# Mutating a nanobody against Streptomyces acyl carrier protein

The target is acyl carrier protein from Streptomyces: MTEQGITEQGVTDVLEQLLIAHSPELRDGSASVSPQARLVDLGIDSLELLSLAADIEDAFRIDIDDSDLDTAKTVADLARIVDAASGTGPA

The starting nanobody, numbered sequentially rather than by an antibody scheme, is: QLQLVESGGGLVQAGGSLRLSCTASGSTAVMGWFRQGPGKEREFVAVIGASGSTTYYVDSVKGRFTISRDNAKNTLYLQMNSLKSEDTAVYYCAAKDAADRFRRYWGKGTRVTVSS

In silico complex, binder last:
Amino acid sequence: MTEQGITEQGVTDVLEQLLIAHSPELRDGSASVSPQARLVDLGIDSLELLSLAADIEDAFRIDIDDSDLDTAKTVADLARIVDAASGTGPA
Amino acid sequence: QLQLVESGGGLVQAGGSLRLSCTASGSTAVMGWFRQGPGKEREFVAVIGASGSTTYYVDSVKGRFTISRDNAKNTLYLQMNSLKSEDTAVYYCAAKDAADRFRRYWGKGTRVTVSS
């Protein structure tokens, strides 16, 4: 079950917890978290996305660029933005 | 429980201006404006971050509407200029409580009617 690195699992768990907190569809079980899940299909509108981004910034101690947020469409997109902004991304 | 009270709606001629206000009963995080026109679903208009520095607008209001906030007064504003008949709607304030940032609260709305 557990692959490696509690740190990697902990980061994924934190992002998933934040997504659940901001998505009625995830909370009521009508949707599931997956990398391909679209934010709009989770009920995350523009207010919720800005609120979620603020929570992500606090949880991961990062700053998310507004332009990156505008291009985020899926859960995987948010994970990529978090990785890049935390200084653990490519390069 | 966070309470939100909108004001400033009314009847205005096309091309005119209105300023909406929303006073919150306590400290807020993200705040925004939504609207629901006749026979339509509620739609996003504008949102502002807790510090007031980050804003985002639906394309149809860019350049005409300005969202702002005064955190000392727990008040959100929407300056609406160059109003068009399609801006006719009930405008709703939405906010997250600073202490319970996962729950969204809504005002009861203020009606804006733009006559041609």

Every structure and change in binding described here is a computer prediction, not a measurement.

## CDR3 and the target's acidic helix

Trial 1 is R104K in the binder's third loop, CDR3, where Arg104 forms salt bridges with target Asp45 and Glu48 and rests against target Leu47. The variant scores below the starting design, which remains the parent, meaning the best design so far. No reliable pose emerges. Lysine keeps the charge, so arginine's broad, forked tip may be what suits the two carboxylates.

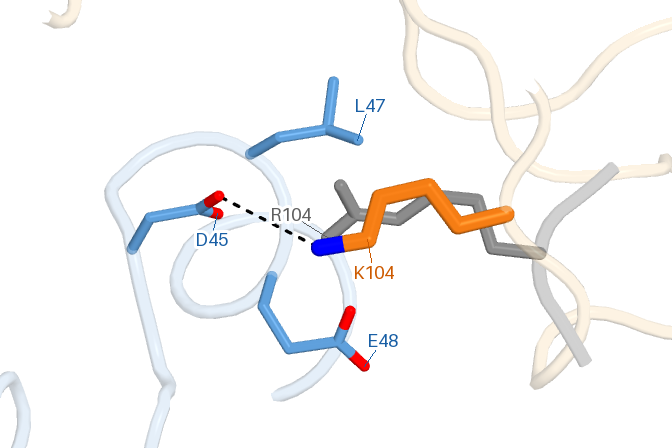
R104K beside target Asp45, Leu47 and Glu48, with the old side chain gray, the new one orange and target residues blue. Only one of the repeated predictions is pictured each time, with dashes for its possible hydrogen bonds; the text follows the consensus of the predictions, so the two can differ.

Trial 2 combines K96L+F102R, both in CDR3. Lys96 lies along target Leu47 and pairs with Glu48, while Phe102 contacts target Ala21 and His22. This ranks far worse than the parent, and its placement is uncertain. Leucine cannot form a salt bridge, a plausible cost, though either mutation could be responsible.

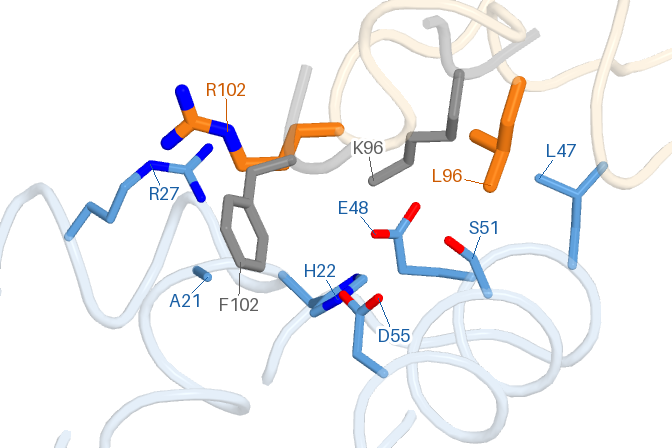
K96L+F102R with target residues including Ala21, His22, Leu47 and Glu48.

Trial 3 is V30M+R101N. Val30, in CDR1, sits against target Leu47, Leu50 and Ser51, and Arg101 in CDR3 forms a salt bridge with target Asp55. The pair scores far below the parent, with no dependable pose. Asparagine gives up the charge and methionine may crowd the helix, but the effects cannot be separated.

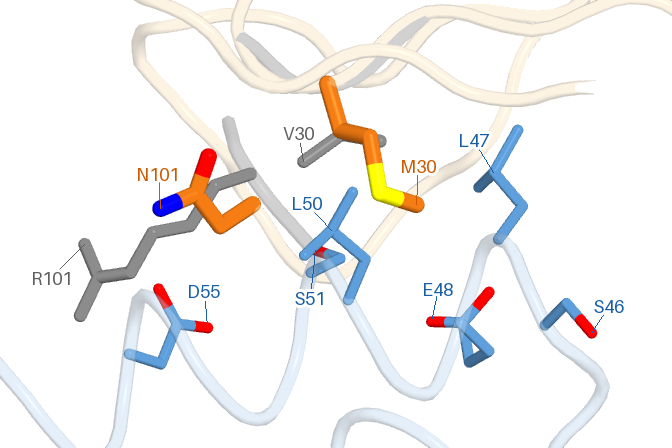
V30M+R101N laid onto the parent's pose, near target Leu47, Leu50, Ser51 and Asp55.

## The surface around target Leu50

Trial 4 makes I48V+Y56I, at either end of CDR2. Ile48 only grazes target Leu50, and Tyr56 leans on target Asp70. The variant ranks better and becomes the parent. Val48 stays marginal, but Ile56 now meets target Leu50. Binder Val47 also gains contact with target Ser46, as does binder Thr54 with target Asp66. Hydrophobic packing at position 56 is a reasonable explanation, although neither mutation is tested alone.

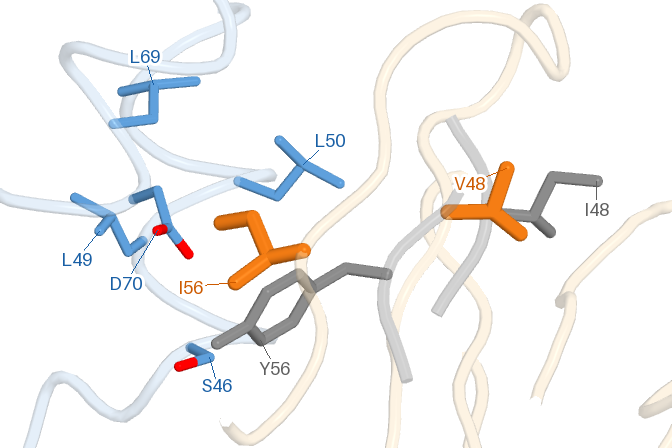
I48V+Y56I with target Ser46, Leu49, Leu50, Leu69 and Asp70.

In trial 5, V30F enlarges the valine that touches target Leu47, Leu50 and Ser51. It ranks far worse. The ring keeps target Leu50 and Ser51 and reaches Ala54, but loses Leu47, and binder Lys96 loses a contact it has in the parent with target Ser51. The extra bulk probably disturbs how the helix sits.

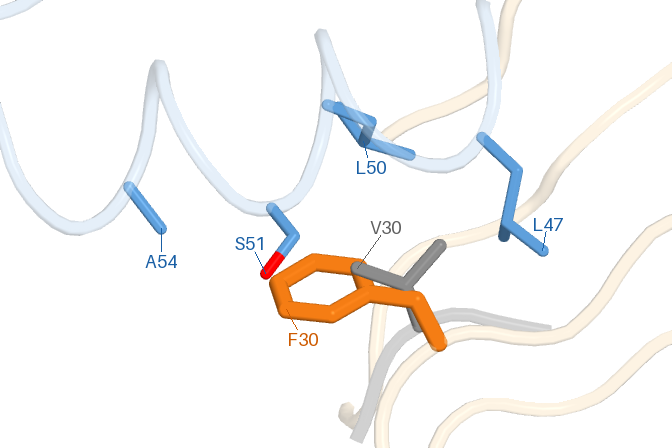
V30F with target Leu47, Leu50, Ser51 and Ala54.

Trial 6 introduces two aromatics, V47W+T55Y. The binder's framework Val47 contacts target Ser46, Leu47 and Leu50, whereas Thr55 hardly reaches target Asp66. The result scores far below the parent and cannot be placed with confidence. Tryptophan may be too large for a site that valine already fills, though the tyrosine could contribute.

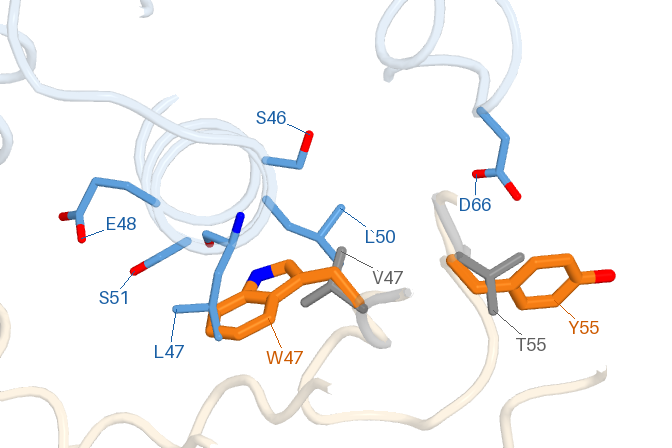
V47W+T55Y overlaid on the parent's pose, near target Ser46, Leu47, Leu50 and Asp66.

## The flanks at target His22 and Asp66

Trial 7, F102T, replaces the ring lying against target Ala21 and His22 with a small polar side chain. It scores above the parent and is carried forward. Thr102 keeps both contacts. Its neighbor Arg101 gains a backbone hydrogen bond to target Ser51 and packing against Ala54, and binder Thr54 now hydrogen-bonds to target Asp66. Target Asp70 loses both a salt bridge with binder Lys62 and a close like-charge approach from binder Asp59. The smaller residue may let the whole interface settle differently.

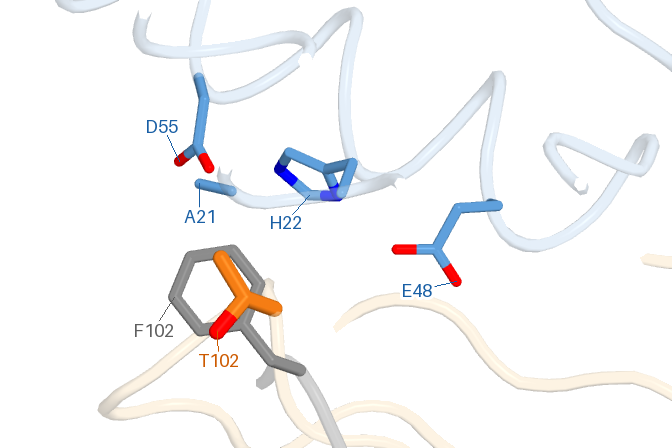
F102T with target Ala21, His22, Glu48 and Asp55.

Trial 8 is T54S, removing a methyl group from the CDR2 threonine that touches target Leu50 and Asp66 and hydrogen-bonds to the latter. It ranks about level with the parent and is not kept. Serine retains the hydrogen bond without the packing. The backbone of binder Thr55 gains a bond to target Asp66, and both charge interactions with target Asp70 return. Meanwhile, binder Val47 loses target Ser46, and binder Lys96 and Arg101 lose their packing and backbone bond, respectively, to target Ser51. Gains and losses seem to cancel.

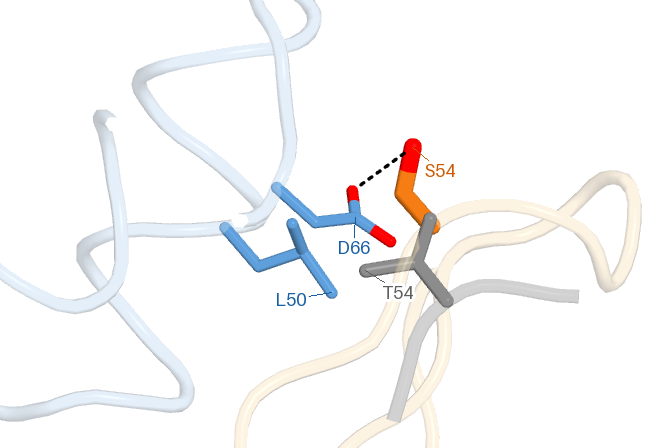
T54S with target Leu50 and Asp66.

Trial 9 tries I56W. In the current parent, Ile56 only brushes target Ser46, Leu50 and Asp70. Tryptophan ranks better, making this the new parent. Its indole spreads across target Ser46, Leu49, Leu50, Leu69 and Asp70. The likely benefit is burial of a leucine patch that neither isoleucine nor the original tyrosine covers as fully.

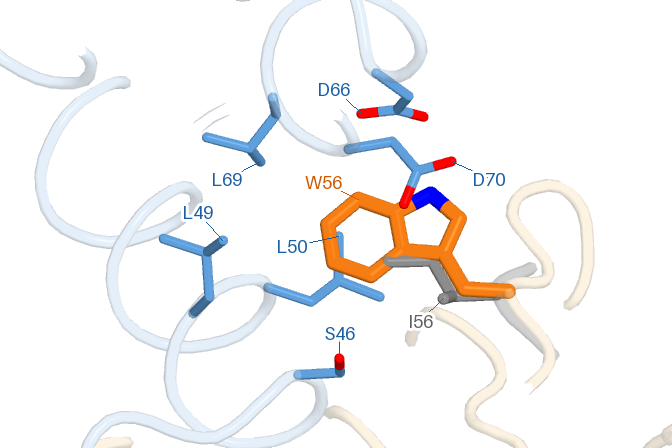
I56W with target Ser46, Leu49, Leu50, Leu69 and Asp70.

## The framework and loops along the target helix

Trial 10, G32K, puts a long charged side chain on a framework glycine that barely reaches target Leu47. It scores far below the parent. There is no trustworthy pose to inspect, but glycine may leave room for that leucine, which lysine would take away.

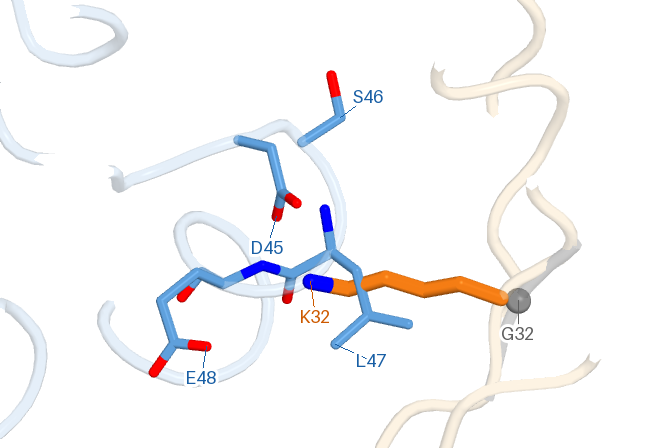
G32K laid onto the parent's pose, with target Asp45, Ser46, Leu47 and Glu48.

Trial 11 is W56H+R101F. Trp56 covers the target's leucine patch. Arg101 by now forms salt bridges with target Asp55 and Asp58, touches Ala54 and bonds through its backbone to Ser51. The combination ranks far worse, and its pose is unresolved. Histidine offers less hydrophobic surface and phenylalanine has no charge, so both sites could suffer.

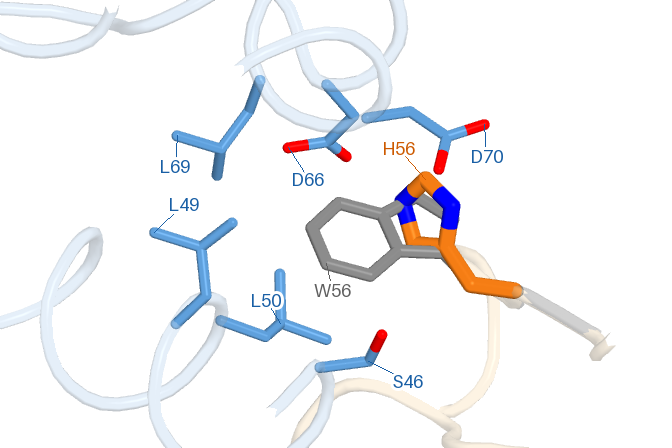
W56H overlaid on the parent's pose, near target Leu49, Leu50, Leu69 and Asp70.

Trial 12, V48Y+R101H, changes the same salt-bridging arginine along with Val48, which only skims target Leu50. The variant scores far below the parent and has no convincing pose. Histidine is shorter and mostly neutral, so it probably serves the target aspartates poorly, but the added tyrosine could also be disruptive.

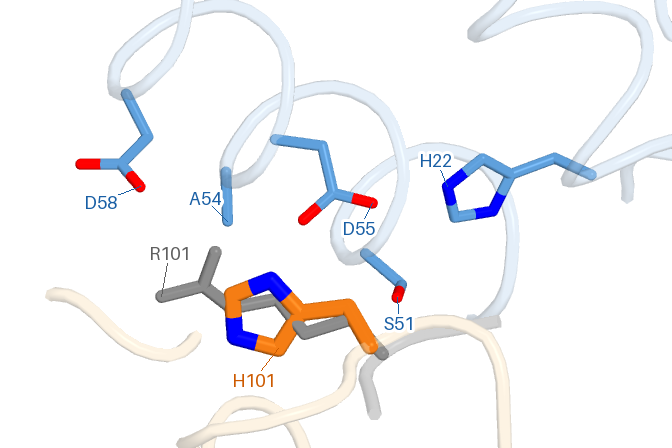
R101H with target His22, Ser51, Ala54, Asp55 and Asp58.

Trial 13 pairs V30A+K96L. Val30 contacts target Leu47, Leu50 and Ser51, while Lys96 lies against target Leu47 and Ser51 and pairs with Glu48. This ranks far worse. Ala30 reaches only target Leu50, and Leu96 preserves the packing but not the salt bridge. Either loss, or both, could account for the drop.

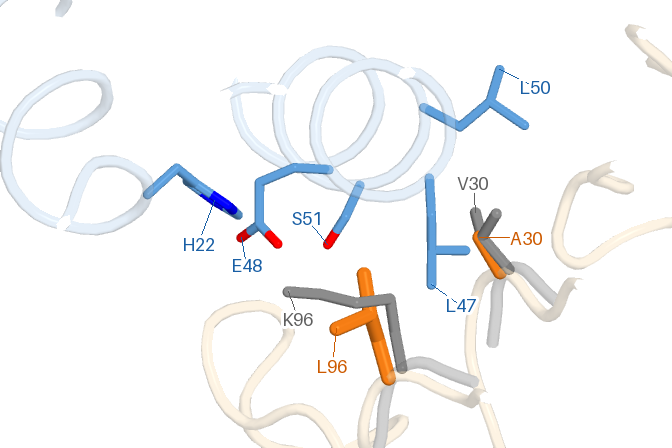
V30A+K96L with target Leu47, Glu48, Leu50 and Ser51.

In trial 14, T102R lengthens the residue beside target Ala21 and His22 and adds a positive charge. It scores far below the parent. Arg102 holds on to target Ala21 alone, and binder Arg101 loses its packing against target Asp55. Since threonine also outranks phenylalanine, this position seems to prefer a compact side chain, however acidic the target is overall.

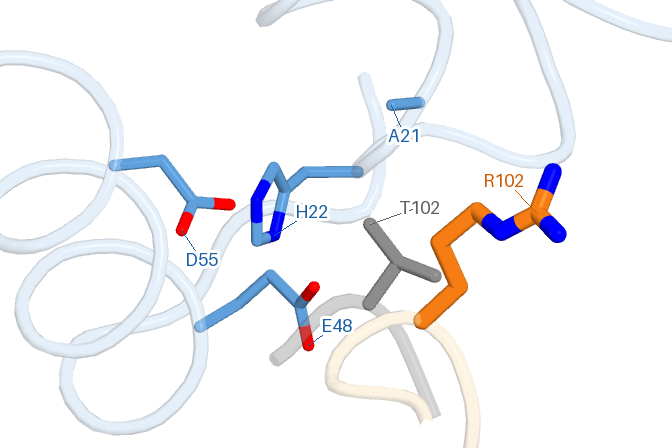
T102R with target Ala21, His22, Glu48 and Asp55.

Trial 15, K96H+R104K, alters two residues that each touch target Leu47 and pair with Glu48, with Arg104 also bridging to target Asp45. The variant ranks far worse. Yet Lys104 keeps the arginine's contacts, and His96 packs against target Leu47, Glu48 and Ser51, hydrogen-bonding to the last two. Binder Arg101 trades its backbone bond to target Ser51 for packing. These contacts do not readily explain so large a fall, though the salt bridge from position 96 is gone and R104K alone is unfavorable in trial 1.

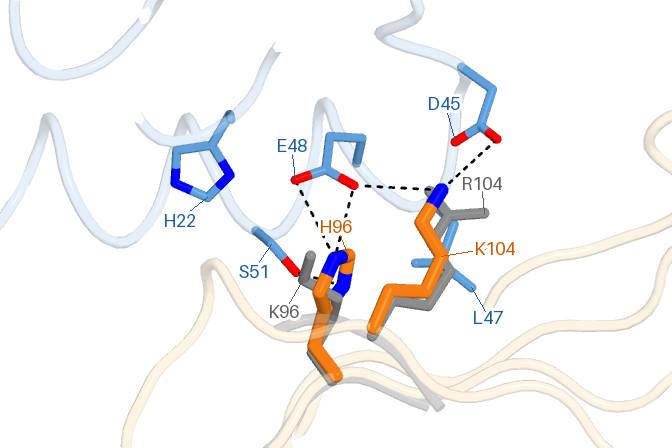
K96H+R104K with target Asp45, Leu47, Glu48 and Ser51.

Trial 16 is V47Y+K96Y. Binder Val47 rests on target Leu47 and Leu50, and Lys96 supplies its salt bridge to target Glu48. The double tyrosine scores far below the parent, without a reliable pose. Crowding around the helix and the missing charge are both plausible causes.

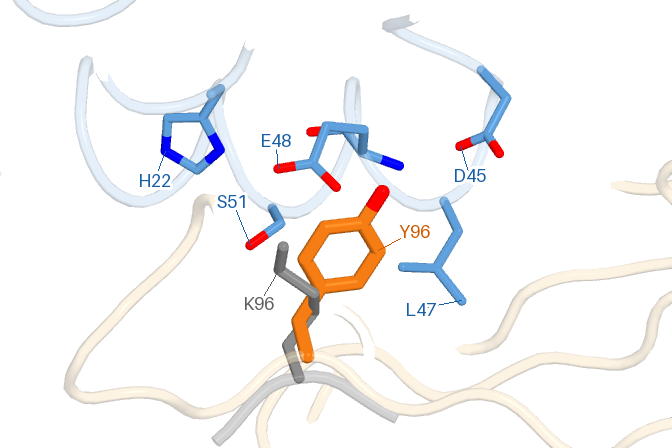
K96Y laid onto the parent's pose, near target Asp45, Leu47, Glu48 and Ser51.

Trial 17 makes A94Y at the base of CDR3, where alanine has only a glancing contact with target Leu47. It ranks far worse, and the complex cannot be modelled confidently. As with binder Gly32, a light contact may not mean there is room for a large side chain.

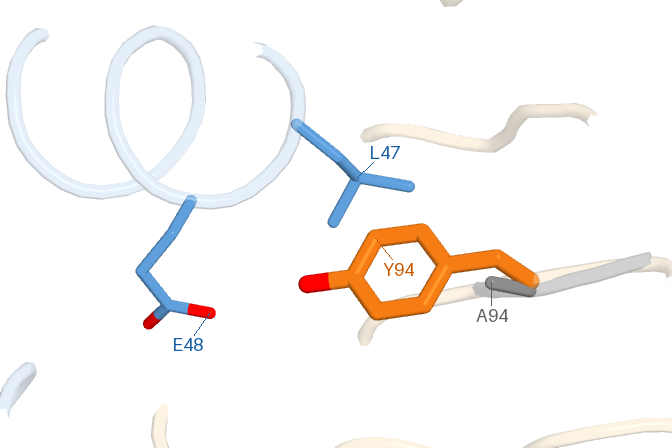
A94Y overlaid on the parent's pose, with target Leu47 and Glu48.

Trial 18, T54P, replaces the threonine that touches target Leu50 and hydrogen-bonds to Asp66. Proline scores about the same, so the parent stays. It packs against both target residues without the hydrogen bond. Taken with T54S, this suggests that the position can give up either the bond or the packing at little net cost.

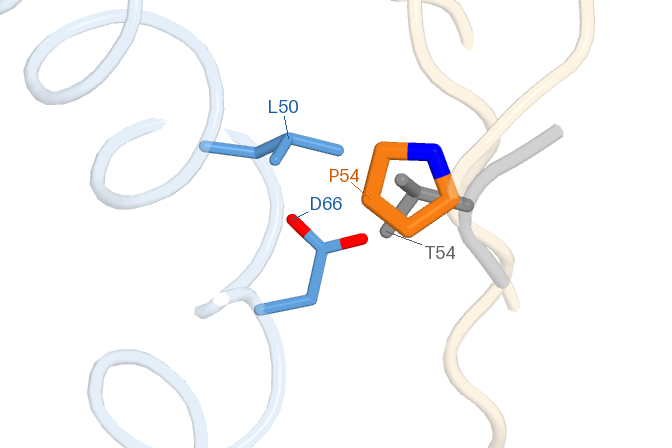
T54P with target Leu50 and Asp66.

## The interface as a whole

The best design carries I48V+Y56W+F102T. It ranks far better than the start and has a confidently predicted interface.

Its sequence is: QLQLVESGGGLVQAGGSLRLSCTASGSTAVMGWFRQGPGKEREFVAVVGASGSTTWYVDSVKGRFTISRDNAKNTLYLQMNSLKSEDTAVYYCAAKDAADRTRRYWGKGTRVTVSS

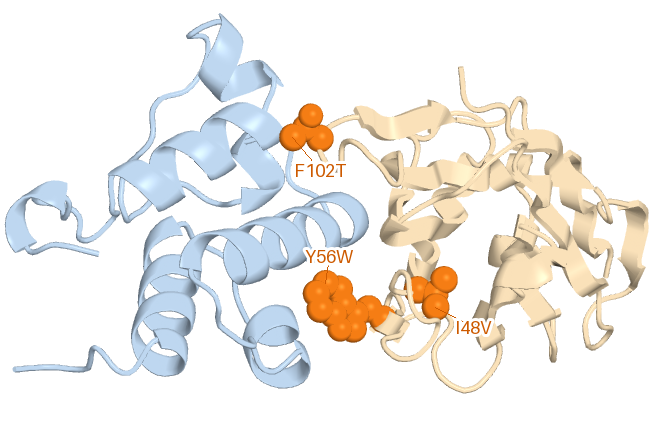
The final complex, with the target pale blue, the binder pale orange and the side chains of I48V+Y56W+F102T as orange spheres.

The predictions favor a close hydrophobic fit around target Leu47 and Leu50, supplied by binder Val30, Phe34 and Val47, with Phe44 against target Ser46. A broad aromatic suits binder position 56, where tryptophan extends that cover to target Leu49 and Leu69.

They also favor long, positive CDR3 side chains matched to particular target acids: Lys96 to Glu48, Arg101 to Asp55 and Asp58, and Arg104 to Asp45 and Glu48. The case for Lys96 and Arg101 rests on their contacts and on double mutants, while at 104 arginine directly outranks lysine. Binder position 102 does best with compact threonine, and position 54 accepts threonine, serine or proline.

For predicted binding, the changes to avoid are large side chains at binder positions 30, 32 and 94, and probably 47, along with removing the paired CDR3 charges or adding an arginine at 102.